# Swapping side chains on a minibinder for a Marinomonas immunity protein

The starting design was a 64-residue, three-helix minibinder modelled against the Immunity MXAN-0049 protein domain-containing protein from Marinomonas.

Target sequence, possibly a single domain: MSTKNTFWRWEKMPVVNELTVRTITVFDRDRDIVILKPNDDMDAGPYLEGEIHTDQLNVMFDDELVLHARFTECFEDKQDRDVTVRPVEFHLNDEQQDTESWIHISIVGRVLAIDYQASAYTVDDDNSIKSIEHLVLDHANIERSGMHIFRIYGFEDWILVSDTLKQQLQTMNISGMRFLPV

Starting binder: RRRREPKYPLDNLSEEDYEEQIARYAKKAKKKGMDDDELEEVYDLLLDFFDEDNVERIWDEVFG

The two are predicted to dock like this:
């Protein structure tokens, strides 16, 4: 049986007391890195919080894939097609230390993955998709793309991952996120 | 009113890179439907990296 046609939705799953930093990611394209800097307003204060190290860093936007660097190998053959992978550089104050290494995964792949005739969805006034009540995948389009991780063209909140990539990540015991059936 | 200077300027970026990154988070915040307090937090974070004139202009383009 082929499982390469099964796709899963990647979703951040919060873990109690997980490592958390309330900030945005900023690209330094000259150095080809992502900078992740905590807000240093002590009174407003997200600092690096939490003692449980999960593999997806809990940042301000939950569709930002900041992963432990041990997963770099899962994406090497997808570079410049599915994704752009960059090291993350923390700019912490002298009192905070991050002992882990992180990568940022920018998902550049977009696939016309929705079977619009079979799916149930709601559109906005400009005909863009507002919500998907029942998703049916266009497997022919997905197969033609050759993509293993992508955002849905026209509904980019959703990140889809091939069963092959999911299995590779699960074999390495990835934590801090979940795979939902589509 | 004094302009806020960025704490962590990215002086080696092109103007297109500045605009793309500011717009990226303004659009994400708008799409997520953040309330006013959350929007202010994102805006303040953008001011840590980018100059206020660009942040204000692009924020207004996205939310206006």
């Amino acid at each position: 049986m082929s499982t390469k046609n099964t796709f899963w939705r990647w979703e951040k799953m919060p873990v109690v007391n997980e490592l958390t930093v309330r900030t945005i990611t900023v690209f330094d394209r000259d150095r080809d890195i992502v900078i992740l800097k905590p807000n240093d307003d002590m009174d407003a204060g997200p600092y690096l919080e939490g003692e449980i190290h999960t593999d997806q860093l809990n940042v301000m936007f939950d569709d930002e894939l900041v992963l432990h660097a041990r997963f770099t190998e899962c994406f090497e053959d997808k570079q410049d097609r599915d994704v752009t992978v960059r090291p993350v550089e923390f700019h912490l104050n002298d009192e905070q230390q991050d002992t882990e290494s992180w990568i940022h995964i920018s998902i550049v792949g977009r696939v016309l993955a929705i079977d619009y005739q079979a799916s149930a969805y709601t559109v906005d006034d400009d005909n863009s998709i507002k919500s998907i009540e029942h998703l049916v995948l266009d497997h022919a389009n997905i197969e033609r793309s050759g993509m293993h991780i992508f955002r849905i063209y026209g509904f980019e909140d959703w990140i889809l991952v091939s069963d092959t990539l999911k299995q590779q990540l699960q074999t390495m015991n990835i934590s801090g996120m979940r795979f939902l059936p589509v | 009113r004094r302009r806020r200077e960025p704490k962590y300027p990215l002086d080696n970026l092109s103007e297109e890179d500045y605009e793309e990154q500011i717009a990226r988070y303004a659009k994400k915040a708008k799409k997520k439907g953040m309330d006013d307090d959350e929007l202010e937090e994102v805006y303040d974070l953008l001011l840590d990296f980018f100059d206020e004139d660009n942040v204000e202009r692009i924020w207004d383009e996205v939310f206006g």

The binder's opening loop lay along target V26, D30, K37 and D40. Helix 1 ran from target R29 past F27 and T25 to F61 and its acidic neighbours, while helix 2 covered target I24, V26 and I35. All structures and binding outcomes here were predicted by computer, and none was measured.

Each variant was compared with the reference, the best design up to that point.

## Y to H at position 25

This variant was predicted to engage the target more strongly than the starting design and became the reference. On helix 1, binder Y25 had rested against target I24, T25 and F61, hydrogen bonding to T25 and E64. Histidine kept the packing against I24 and F61 and the bond to the T25 backbone. The smaller polar ring may have fitted more comfortably, though the contacts alone did not explain the gain.

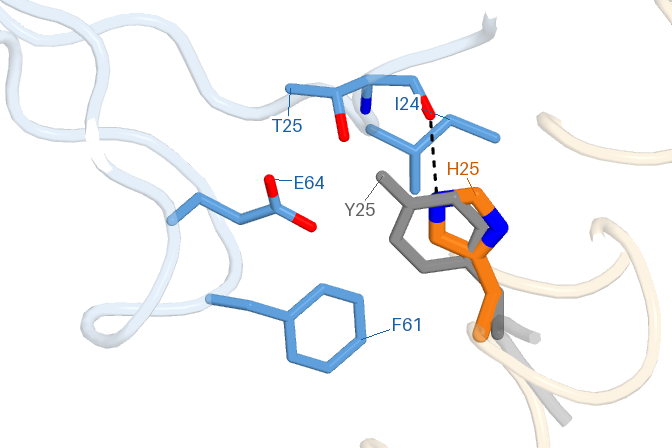
Y to H at position 25, with the old side chain gray, the new one orange, and target I24, T25, F61 and E64 blue. Only one of the repeated predictions is pictured each time, with dashes for its possible hydrogen bonds; some don't hold up in repeat predictions, and the text doesn't count them.

## L to Y at position 13

In the model, this variant performed better than the reference, and the swap was kept. Neither residue at this loop position touched the target consistently, so any benefit was probably indirect, perhaps through the loop's shape.

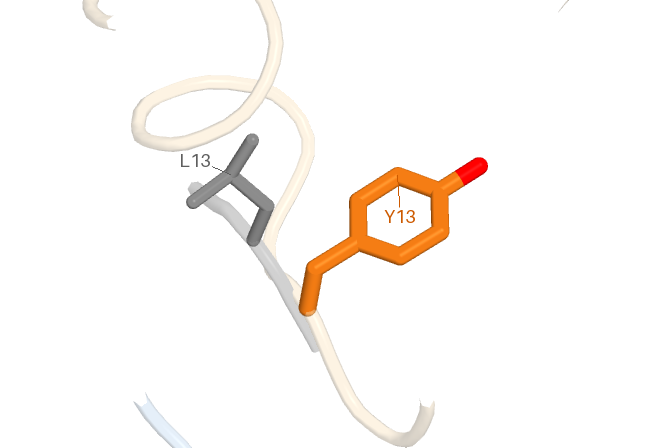
L to Y at position 13, with no target residue near enough to draw.

## D to K at position 11 and F to L at position 63

Predicted affinity increased, and both swaps were carried forward. Binder loop position 11 only grazed target D30 before and after, and position 63, on helix 3, made no lasting contact. Removing a negative charge near an aspartate could have helped, but neither swap was tested alone.

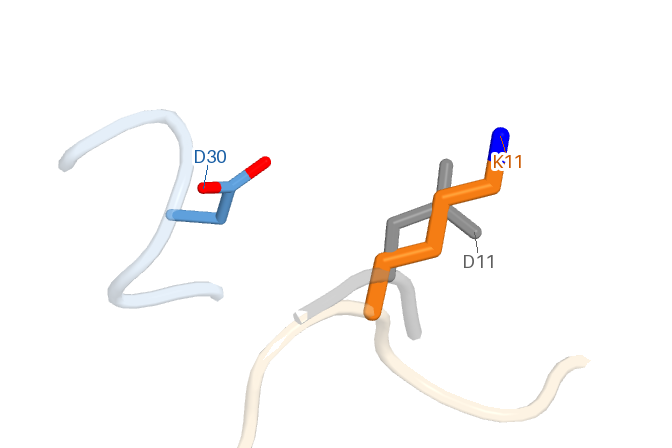
D to K at position 11, beside target D30.

## L to P at position 46

Per the model, this swap probably impaired recognition severely, and it was dropped. Binder L46 had packed against target I24, whereas the proline variant could not be placed reliably. Proline lacks the backbone amide hydrogen that a helix relies on, so it may have distorted helix 2 as well as removing a hydrophobic contact.

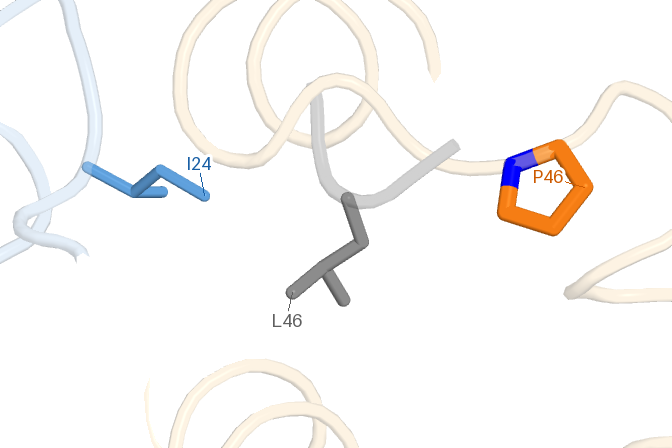
L to P at position 46, overlaid on the reference pose beside target I24.

## L to T at position 45

The variant was predicted to engage the target far less strongly than the reference. From helix 2, binder L45 had reached target T23, I24, N39 and F61, and no dependable binding arrangement emerged with threonine. Shorter, polar and less suited to helices, threonine probably could not fill that space. Leucine stayed.

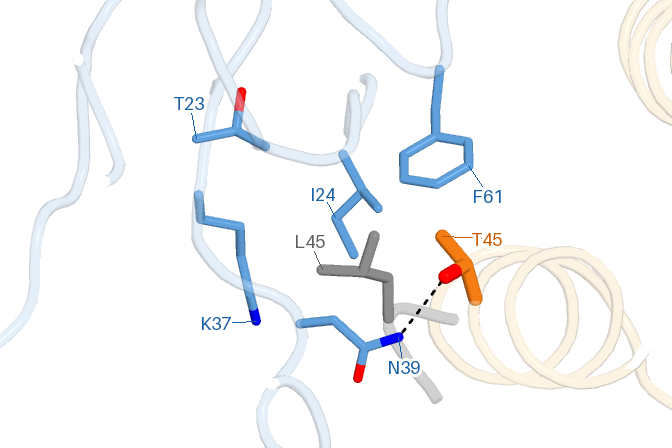
L to T at position 45, among target T23, I24, K37, N39 and F61.

## H to L at position 25

This variant performed far worse than the reference in the prediction, so histidine remained. Binder H25 had touched target I24 and hydrogen bonded to the T25 backbone. With leucine, the binder's placement became uncertain. Tyrosine and histidine both offered that bond and leucine's side chain cannot, which suggested that the site needed a polar group as well as packing.

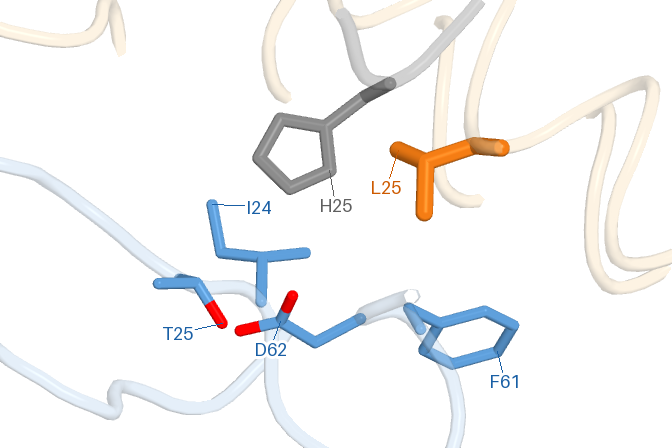
H to L at position 25, with target I24, T25, F61 and D62.

## K to M at position 7

Computed affinity decreased, and the swap was discarded. In the reference, binder K7 brushed target D40 from the opening loop, while methionine found no regular partner. Opposite charges attract even without close contact, so losing the lysine's charge may have been the cost.

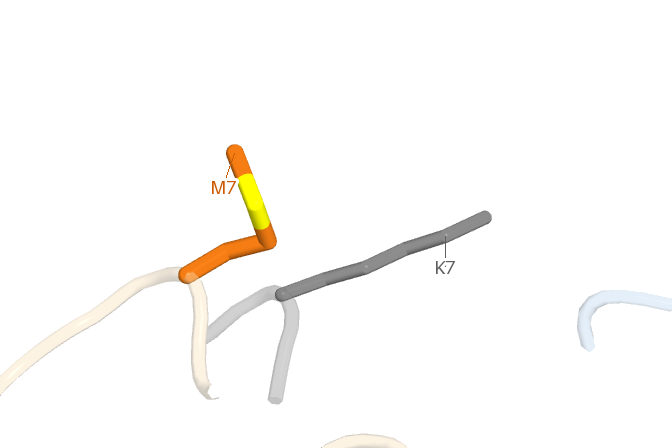
K to M at position 7, with the old binder overlaid on the new pose and no target residue in range.

## Q to M at position 21

According to the model, recognition probably suffered greatly, and glutamine was retained. Binder Q21, on helix 1, had lain against target F27 and hydrogen bonded to its backbone. The methionine variant yielded no trustworthy complex. Methionine is similar in length but lacks the amide, so it probably could not satisfy the backbone of this target strand.

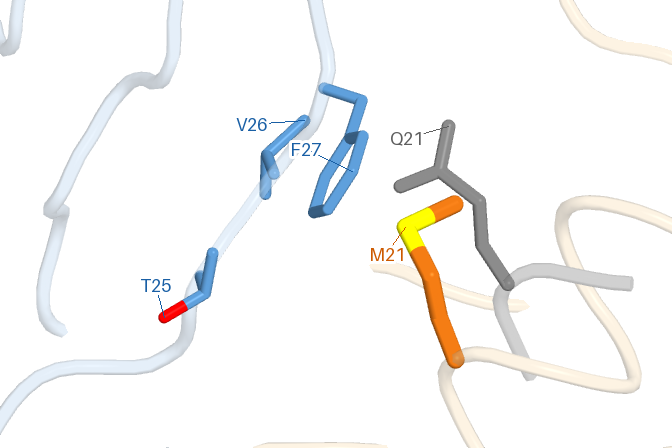
Q to M at position 21, facing target T25, V26 and F27.

## N to G at position 12 and D to E at position 17

This variant was expected to engage the target less strongly than the reference and was set aside. Binder N12 had packed against and hydrogen bonded to target D30, whereas glycine only skimmed R29 and D30. On helix 1, the longer E17 formed a salt bridge to target R29, which D17 had scarcely reached in the reference. Binder Y13 also met R29, but binder R24 lost a hydrogen bond to target T25 and its packing on F27. The losses apparently outweighed the gains, though neither swap could be singled out.

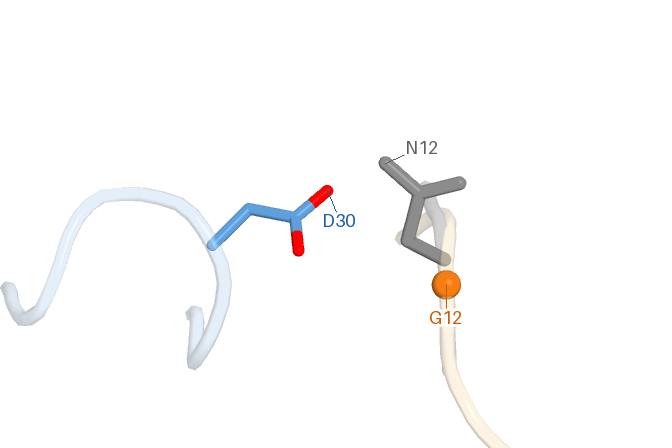
N to G at position 12, next to target D30.

## F to Y at position 50

Modelled performance was far worse than the reference's, and phenylalanine stayed. Binder F50, in a loop, had only marginal contact with target V26, yet adding a hydroxyl left the complex unresolved. So light a contact did not explain the result. One possibility was that the hydroxyl disturbed the binder's own packing.

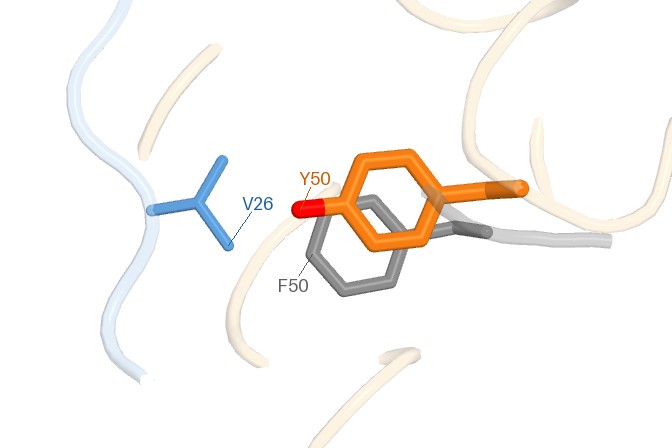
F to Y at position 50, overlaid on the reference pose near target V26.

## Y to R at position 8

Predicted affinity fell, leaving the reference unchanged. In the opening loop, binder Y8 had leaned on target K37 and hydrogen bonded to D40. Arginine instead formed a salt bridge with target E89, close to the like charge of target R31. Binder Y13 gained contacts with target D28 and R29, while binder L45 lost target N39. The new charge pair seemed a poor exchange for a ring that both packed and bonded.

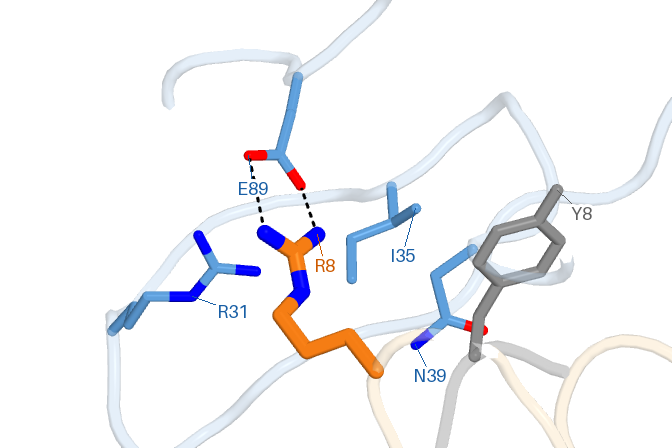
Y to R at position 8, with the old binder overlaid on the new pose near target R31, I35, N39 and E89.

## D to A at position 17 and K to R at position 28

Per the model, these helix 1 swaps probably impaired recognition, and neither was kept. Position 17 stayed at the fringe of target R29. Binder K28 had packed against target F61 and D63, while arginine packed against F61 and E64 and formed salt bridges with D63 and E64. Binder D48 also gained contact with target K37. These added contacts did not explain the decline, and either swap could have been responsible.

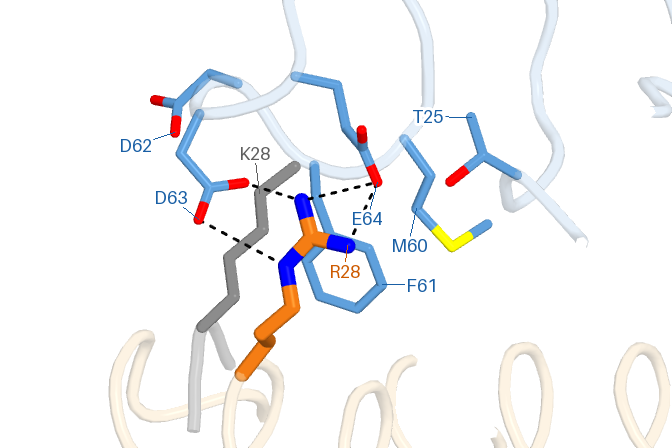
K to R at position 28, with target F61, D62, D63 and E64.

## L to N at position 10

The variant was predicted to engage the target much less strongly, and it was not adopted. Binder L10 had rested on target V26 and D28 from the opening loop, but asparagine hardly reached D28. Although binder Y13 picked up contact with V26, this hydrophobic spot apparently still needed the nonpolar cover that leucine gave it.

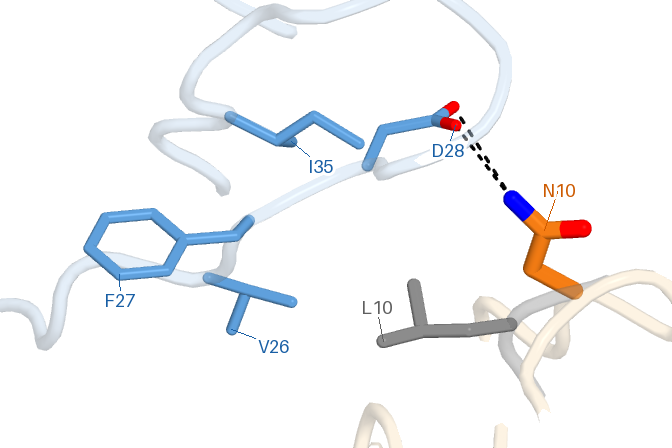
L to N at position 10, near target V26, F27, D28 and I35.

## E to R at position 20

This variant performed worse than the reference in the model, so glutamate remained. On helix 1, binder E20 had lightly touched target R29. Arginine made no stable contact, and binder R24 lost its packing on target F27. Reversing the charge plausibly turned a weak attraction into repulsion.

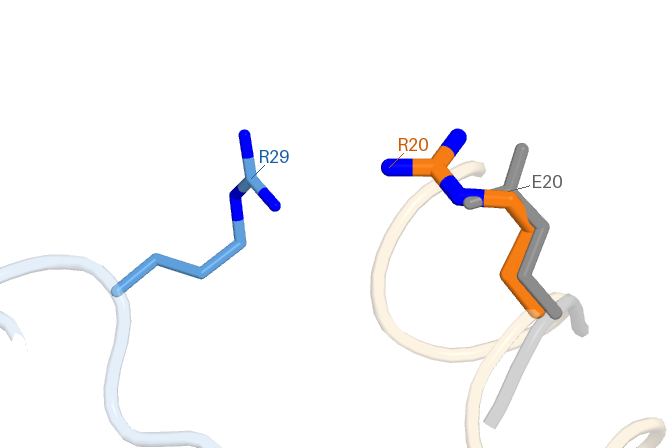
E to R at position 20, near target R29.

## Q to Y at position 21

Computed affinity dropped sharply, and glutamine again stayed. Tyrosine preserved the packing and backbone bond at target F27, added a bond to the T25 backbone and packed against V26. Elsewhere, binder K7 and D48 gained contact with target D40, and binder Y13 with target R29. However, binder R24 lost its hydrogen bonds to target T25 and its packing on F27. The bulky ring may have displaced that arginine. Together with the methionine variant, this suggested that position 21 needed both hydrogen bonding and a slim shape.

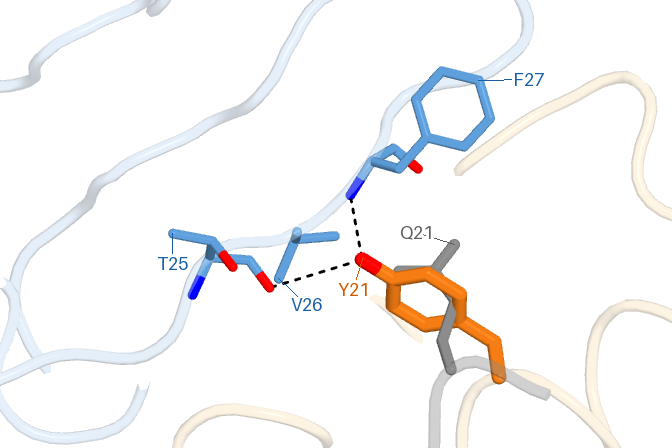
Q to Y at position 21, against target T25, V26 and F27.

## N to G at position 12 and Y to K at position 18

The model indicated that this pair probably weakened recognition, and it was dropped. Glycine again gave up the hydrogen bond and packing at target D30, although binder Y13 gained contact with target D28. Position 18, on helix 1, had no persistent contact either way. Losing binder N12 was the common thread with the earlier glycine variant, but it was never tested alone.

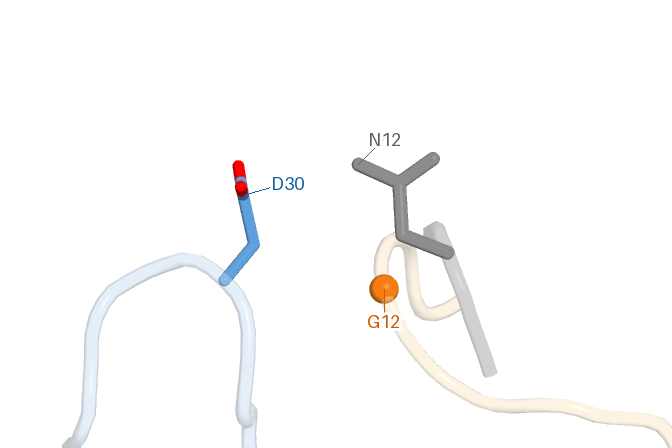
N to G at position 12, alongside target D30.

## L to Y at position 45 and F to L at position 49

This variant was predicted to engage the target far less strongly than the reference and was discarded. Binder L45 had filled the space by target T23, I24, N39 and F61, while binder F49 had covered target V26, I35 and K37. With both helix 2 residues changed, no convincing pose was found. Tyrosine may have crowded one site, or leucine underfilled the other.

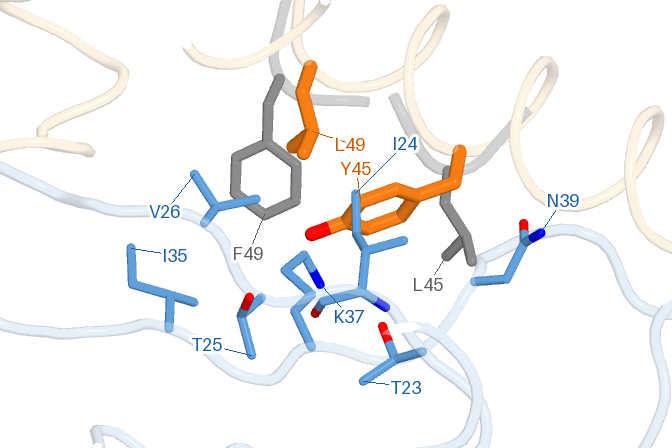
L to Y at position 45 and F to L at position 49, overlaid on the reference pose by target T23, I24, V26, I35, K37 and N39.

## The final design

Best design overall: RRRREPKYPLKNYSEEDYEEQIARHAKKAKKKGMDDDELEEVYDLLLDFFDEDNVERIWDEVLG

It carried Y to H at position 25, L to Y at position 13, D to K at position 11 and F to L at position 63. It was predicted to bind far better than the starting design, with a confidently modelled interface. Of the new residues, only H25 contacted the target steadily.

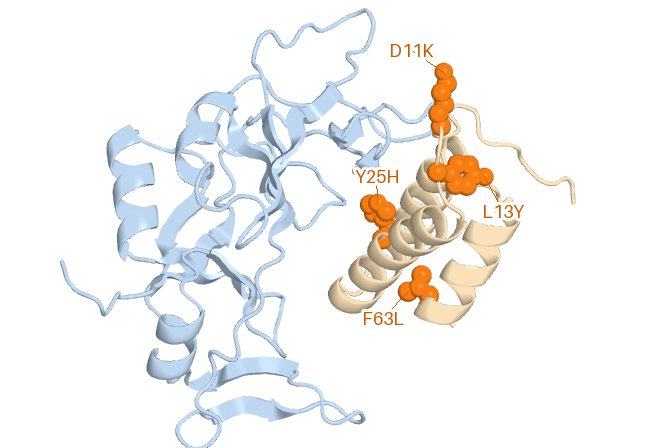
The final complex, with the target pale blue, the binder pale orange and the changed side chains as orange spheres.

## What this target wants from a binder

The predictions favored hydrophobic cover over target I24, V26, I35 and F61, supplied by leucines at binder positions 10, 45 and 46, alongside M34, V42 and F49. They also favored compact hydrogen-bonding side chains facing the target backbone: binder Q21 at target F27 and binder H25 at target T25, with room left for binder R24.

Around the rim, they preferred binder Y8 against target K37 and D40, and probably binder N12 at target D30. Complementary charges also appeared useful, with binder K7 near target D40 and binder E20 near target R29.

The predictions disfavored proline at binder position 46, small polar residues at 10 or 45, nonpolar side chains at 21 or 25, a bulky ring at 21 and a hydroxyl on the ring at 50. Extra salt bridges or contacts did not by themselves improve predicted binding.